# Mutating a minibinder against a Peribacillus YpoC family protein

Our target is a YpoC family protein from an unclassified Peribacillus.

Target sequence: MTDLNSLNVPAELDDPFFFPNEIEPLKKEDYQEWRNPSEVEVFSYELLFYMGEEVYSPWKSGDMHIPELFEKWRLIKKDCELFFSNRKAGLALEPMKEGIGLFFSAVYWMNEIPVKLNAWKKQMEACPVKPINLVERLSFIMERPAFYHSFRQLSELFIELEKLFVRNKLRKAKKGLSG

Starting minibinder: SREEARRRAEAIQRRFFELLRELIARGRVDDGFEVLAALDELESSPVDDEEAQEAARRVLARPEGQL

Backbone model:
Amino acid sequence: MTDLNSLNVPAELDDPFFFPNEIEPLKKEDYQEWRNPSEVEVFSYELLFYMGEEVYSPWKSGDMHIPELFEKWRLIKKDCELFFSNRKAGLALEPMKEGIGLFFSAVYWMNEIPVKLNAWKKQMEACPVKPINLVERLSFIMERPAFYHSFRQLSELFIELEKLFVRNKLRKAKKGLSG
Amino acid sequence: SREEARRRAEAIQRRFFELLRELIARGRVDDGFEVLAALDELESSPVDDEEAQEAARRVLARPEGQL
């Protein structure tokens, strides 16, 4: 019964929405520097981090990496638009889960912490930088991720978050110029 | 159609974020705030408001060395 190559999901990420099954082993050597979101699964850095491995911590340099999360979402959004317009909502399920994961990463890294999925509602409520009514809106999306309305809501959340990201960067840049 | 208008508005939004990224990278902070305000104005308009979309396109058409 024991599969020595299977990994138990760390408690911090043990959420059946994202991890319904055991996960394939990750090689920490592949995560010593930033990798484009198109080349890695969501939460890969957090997985290794919570397993106690020494890996790159993108949440410490979120200003550099969050724009690539937004760009990956734009690619996923185009796919989802095609699936929904052709009445193939079932094909949107996995892209929507990936998009929701990218959104989690963007919110947490914007607040300079690694993603934690256990008790995420309380943690997101405590985040100072976030869209309005985030927990209610994101809970709705996660309940029915393959619904067109959930896709539209997630799209709106991403626009709102990107505006917050840009405003934050402008404020920091203005302070740096004064300083 | 309304779907076509939505697609056009979203394409304009994408161009706004590309411009904002460039202005931040160049340290053009006051220009960045002006462009962000113009994006807010577009988003507060009906999706099929052609005048709002044209005004937004004029903001995007300004040379990066000018406001």

Every structure and binding outcome we discuss comes from computation, and none from measurement.

## E10→V

We begin in the binder's first helix. E10 forms salt bridges with the target's K77 and R152, but also sits close to the like charge of E81. We replace it with valine.

The mutation is predicted to be neutral, so the parent sequence, our best design so far, stays as it is. Valine only grazes K77. Perhaps losing the attraction and losing the repulsion roughly cancel.

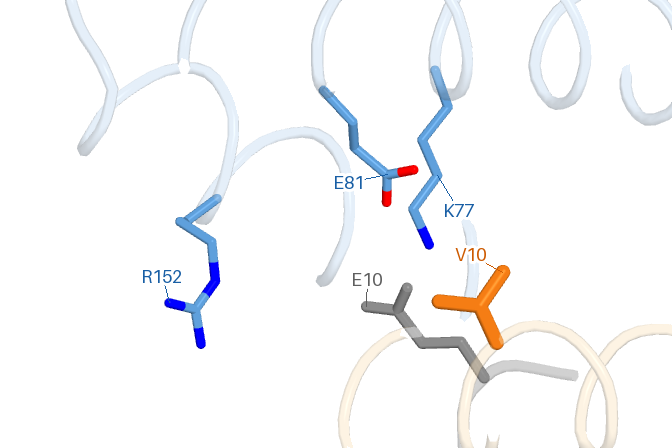
E10→V beside the target's K77, E81 and R152, with the old side chain in gray, the new one in orange and target residues in blue. Only one of the repeated predictions is pictured each time, with dashes for its possible hydrogen bonds; the description keeps to bonds found in a majority of the models.

## F33→R

Over on the second helix, the binder's F33 rests against the target's L170 and R171. This mutant puts arginine there.

It ranks far worse, and we set it aside. Arginine hardly reaches L170, and the disturbance spreads: the binder's V29 and D30 both let go of the target's K174, and E10 loses its bridge to R152. A likely problem is that we have given up packing while bringing a positive charge toward R171 and K174, which are already positive.

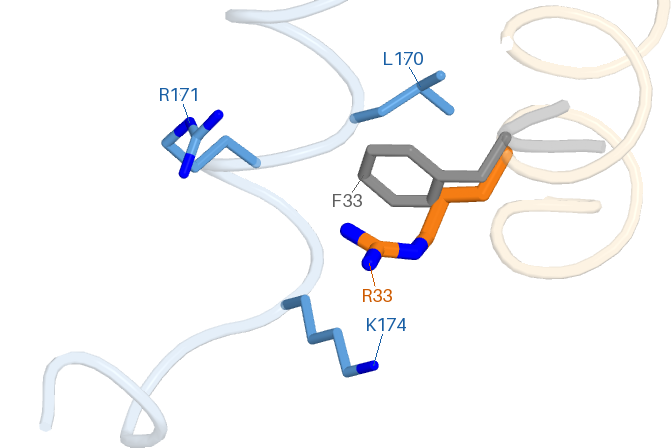
F33→R with the target's L170, R171 and K174.

## R6→E and V29→M

Here we make two mutations together. R6, in the binder's first helix, lies near the like-charged R152 of the target. V29, in the second helix, nestles against the target's L170, A173, K174 and L177.

The pair is predicted to bind more weakly and is dropped. Yet E6 forms a salt bridge with R152, and M29 keeps all of valine's partners. The contacts don't explain the loss, and we cannot say which mutation causes it.

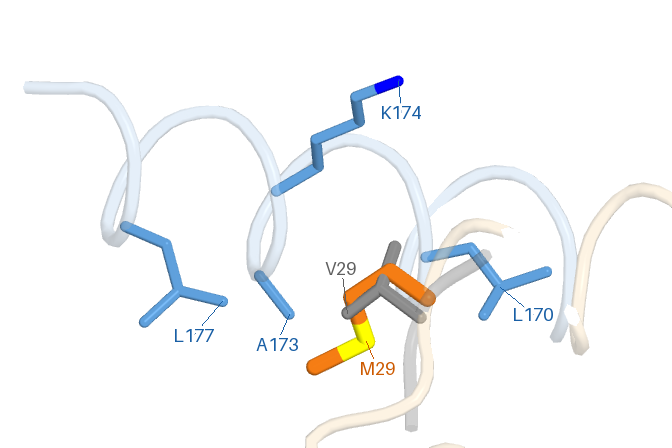
V29→M among the target's L170, A173, K174 and L177.

## F33→H

Let's return to the binder's F33, lying against the target's L170 and R171, and try histidine.

This is predicted to be severely damaging, so phenylalanine stays. The mutant has no reliable placement on the target, which leaves us without new contacts to read. A smaller, more polar ring may pack less well here, but that is conjecture.

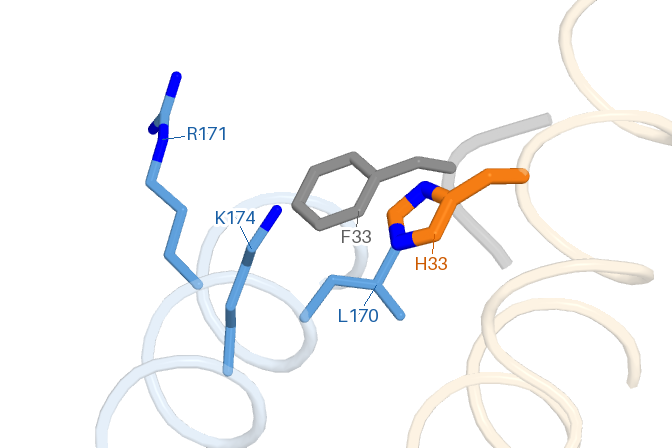
F33→H overlaid on the parent's pose, with the target's L170, R171 and K174.

## G27→L

G27 sits in the loop between the binder's first two helices, just brushing the target's L177. We change it to leucine.

The mutant ranks much worse and is discarded. Again, no trustworthy binding arrangement emerges. Glycine can adopt backbone angles that are costly for other residues, so this turn may need it to position the helices.

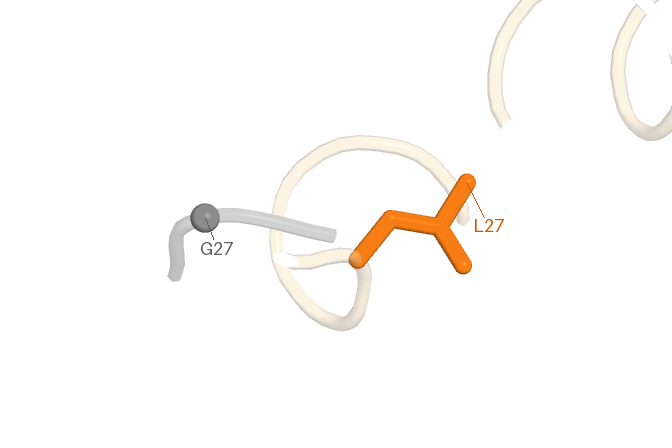
G27→L overlaid on the parent's pose, with no target residue near enough to draw.

## P63→M

Now we move to the binder's third helix, where P63 has no lasting contact with the target, and substitute methionine.

The mutation is predicted to be beneficial, and this mutant becomes the parent sequence. Methionine makes no lasting contact either, and the binder's E10 even loses its bridge to the target's R152, so the contacts don't account for the gain. Replacing proline might help the helix, since proline lacks the backbone NH used in helical hydrogen bonds.

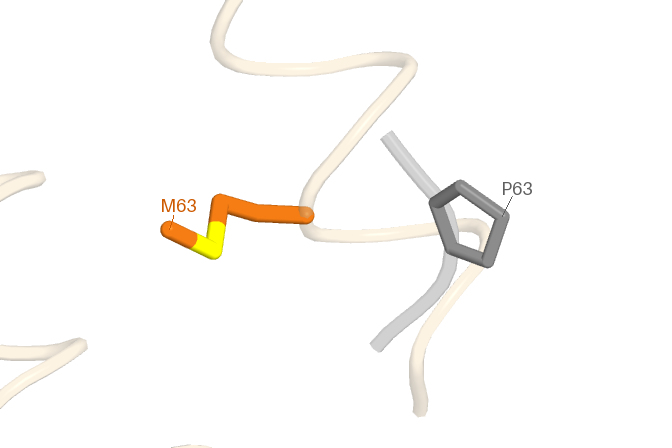
P63→M with the parent binder overlaid on the mutant's pose and no target residue within drawing range.

## S45→M

S45 lies in the loop after the binder's second helix and has no consistent partner on the target. It too is changed to methionine.

The ranking is essentially unchanged, and we keep serine. The longer side chain also finds no partner, which is probably why its extra hydrophobic surface buys nothing.

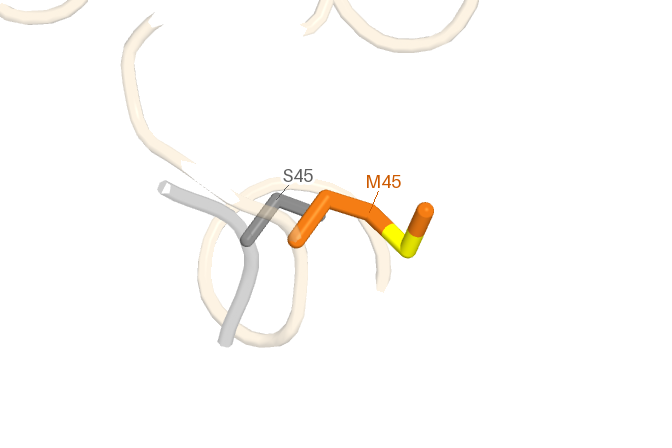
S45→M, with no target residue close enough to show.

## R2→Y

Near the start of the binder's first helix, R2 makes no regular contact with the target. We try tyrosine.

This is predicted to be tolerated, with no clear gain, and the parent sequence stands. Tyrosine doesn't engage the target either. The bridge from the binder's E10 to the target's R152 returns without lifting the ranking, another hint that it matters little.

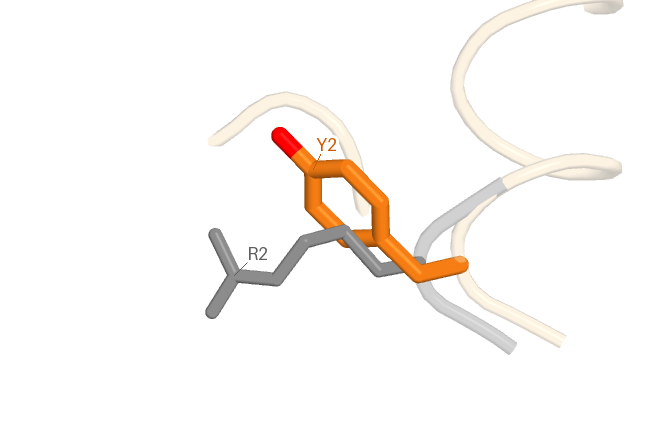
R2→Y, with no target residue near enough to appear.

## E43→M

Toward the end of the binder's second helix, E43 forms a salt bridge with the target's K163. This mutant replaces it with methionine.

The modelled interaction gets stronger, and we carry the mutation forward. Methionine lies against the target's I159, E160 and K163. Elsewhere in the binder, Q13 now meets I159, D40 packs against K163 and E3 hydrogen-bonds to Y148, although V29 slips off L170.

Why might giving up a salt bridge help? Exposed charge pairs compete with water and often contribute little. Methionine can cover isoleucine and the hydrocarbon stems of the charged residues, while the binder's D40 remains to pair with K163. Removing a negative charge near the target's E160 may also contribute.

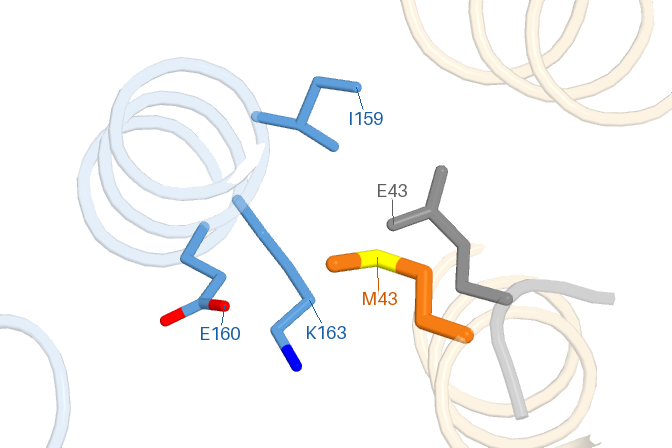
E43→M with the target's I159, E160 and K163.

## R2→Y and R21→Y

Next we place tyrosines at R2 and R21, both in the binder's first helix. Neither arginine has a persistent contact with the target.

The double mutant is predicted to bind more tightly and becomes the parent sequence. Y2 still has no partner. Y21, however, settles against the target's E162, F165 and V166, and hydrogen-bonds to E162. The binder's R14 also gains a salt bridge to E162, while Q13 leaves I159.

Since R2→Y alone was neutral in an earlier parent, R21→Y is the likely source of the gain. Tyrosine suits this mixed surface, offering a ring to the hydrophobic residues and a hydroxyl to the glutamate.

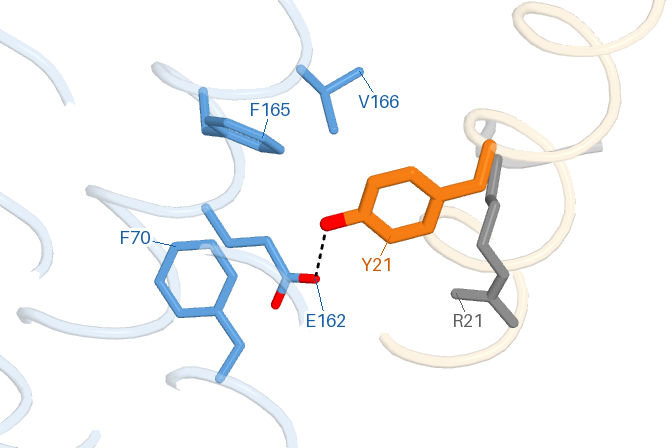
R21→Y with the target's F70, E162, F165 and V166.

## G32→D

G32, in the binder's second helix, makes only glancing contact with the target's L170. We give it an aspartate side chain.

The mutation is predicted to be deleterious, and we leave it behind. D32 presses on L170 and forms a salt bridge with K174, but its neighbours in the binder rearrange. D30 loses its own bridge to K174, F33 comes off L170, and V29 trades A173 for L170. The new side chain seems to displace existing contacts, perhaps because there is little room here.

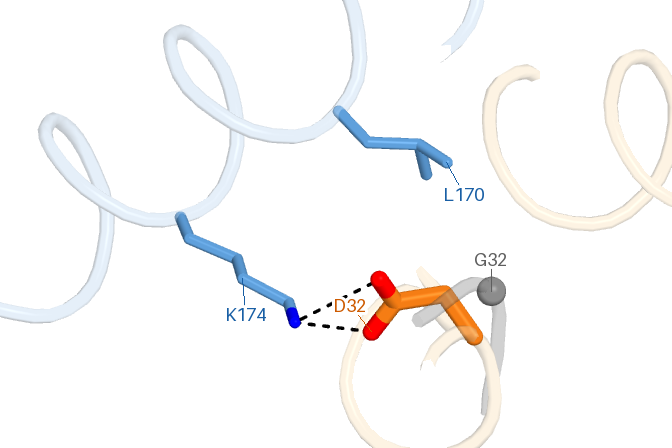
G32→D beside the target's L170 and K174.

## R14→H and G32→L

In the binder's first helix, R14 forms a salt bridge with the target's E162 and leans on R74 despite their like charges. We change it to histidine, and also change G32, which skims the target's L170, to leucine.

The modelled interaction gets much weaker, so neither mutation is kept. H14 touches and hydrogen-bonds to R74 but makes no bridge to E162. L32 contacts L170, while the binder's I24 loses L170 and V29 loses A173 and K174. Crowding at position 32 would fit both this mutant and the aspartate one, but we cannot separate it from the effect of losing R14.

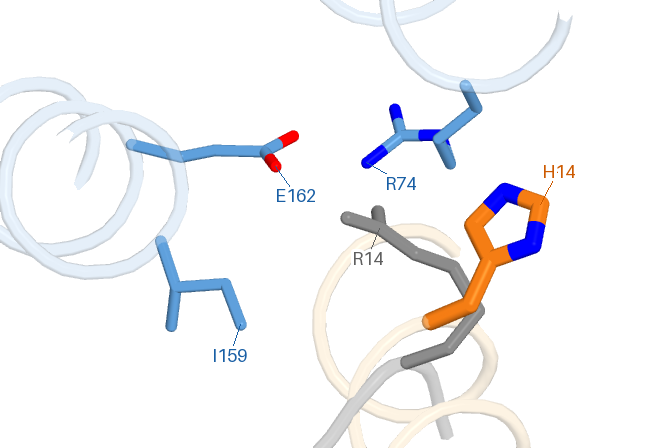
R14→H with the target's R74, I159 and E162.

## V59→F

Back in the binder's third helix, V59 has no sustained contact with the target. We enlarge it to phenylalanine.

The mutant ranks about level with the parent sequence, which we retain. The ring gains no target partner, probably explaining the indifference. Elsewhere, the binder's L39 picks up the target's K163, and E3 loses its hydrogen bond to Y148.

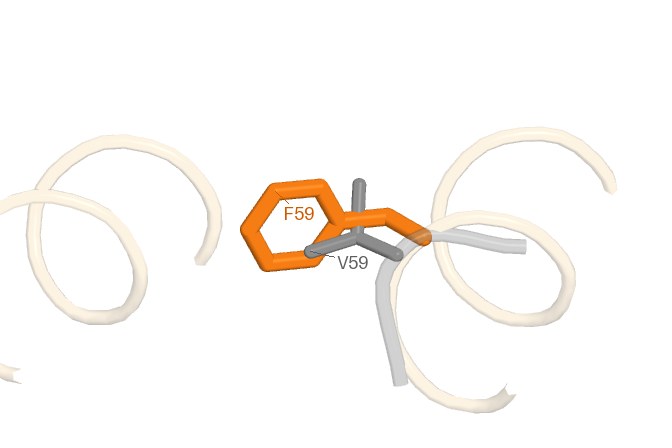
V59→F, with no target residue in range to draw.

## F33→D

In the current parent sequence, the binder's F33 lies against the target's L170, R171 and K174. This time we substitute aspartate.

The change is predicted to be neutral and is not adopted. D33 gives up the ring's packing and forms a salt bridge with K174, as the binder's D30 loses that same partner.

So a ring is not essential in this background. A negative charge may compensate beside these basic residues, where arginine would be repelled and histidine would offer no comparable attraction. Be cautious, though: those two were tried in the starting design, and the improved parent may simply be more forgiving.

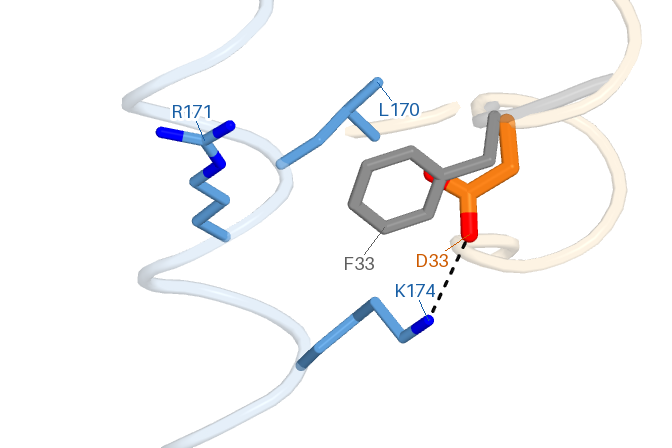
F33→D with the target's L170, R171 and K174.

## R7→Q

R7, in the binder's first helix, holds no stable contact with the target. We swap it for glutamine.

The modelled interaction stays much the same, and we keep arginine. Glutamine also lacks a stable partner, suggesting that this position has little say in binding.

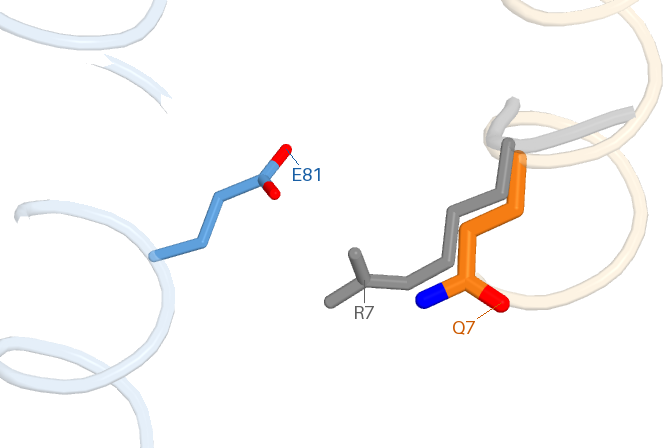
R7→Q with the target's E81.

## The best design and what the target wants

The best design carries R2→Y, R21→Y, E43→M and P63→M. It ranks far better than the start, and its interface is predicted with confidence.

Final sequence: SYEEARRRAEAIQRRFFELLYELIARGRVDDGFEVLAALDELMSSPVDDEEAQEAARRVLARMEGQL

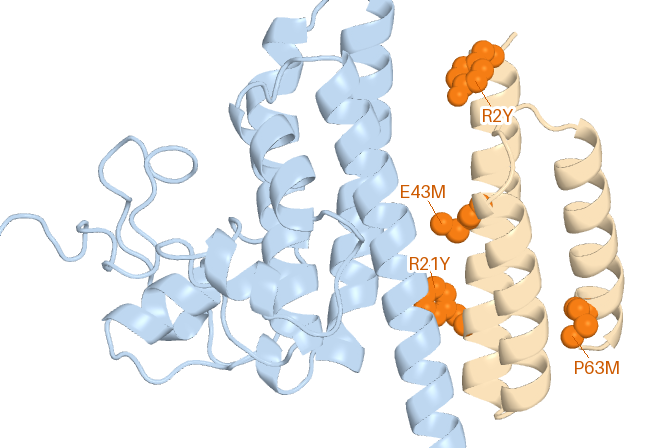
The whole final complex, with the target in pale blue, the binder in pale orange and side chains that differ from the start as orange spheres.

The predictions favor hydrophobic side chains along the target's helical stretch from I159 to K174. From the binder's first helix, F17, L20, Y21 and I24 cover much of I159 through L170. From the second, V29, F33, L36 and M43 meet a strip running from L177 back to I159. The best-supported choices are methionine at binder position 43, against I159, and tyrosine at 21, combining packing with a hydrogen bond to E162. F17, L20, I24 and L36 were never varied, so their roles rest on modelled contacts alone.

Complementary charges border this packing: the binder's D30 pairs with K174, D40 with K163 and R167, R14 with E162, and E10 with K77 and R152. But the predictions don't reward salt bridges automatically. Those of E10 appear dispensable, and both mutants that introduce one at position 6 or 32 rank worse.

Finally, the predictions favor keeping the binder's glycines at 27 and 32, and avoiding arginine or histidine at 33, where phenylalanine serves and aspartate is tolerated in the improved design. Away from the interface, the substitutions tried make little difference, apart from methionine in place of proline at 63, whose predicted benefit may come through the binder's own fold.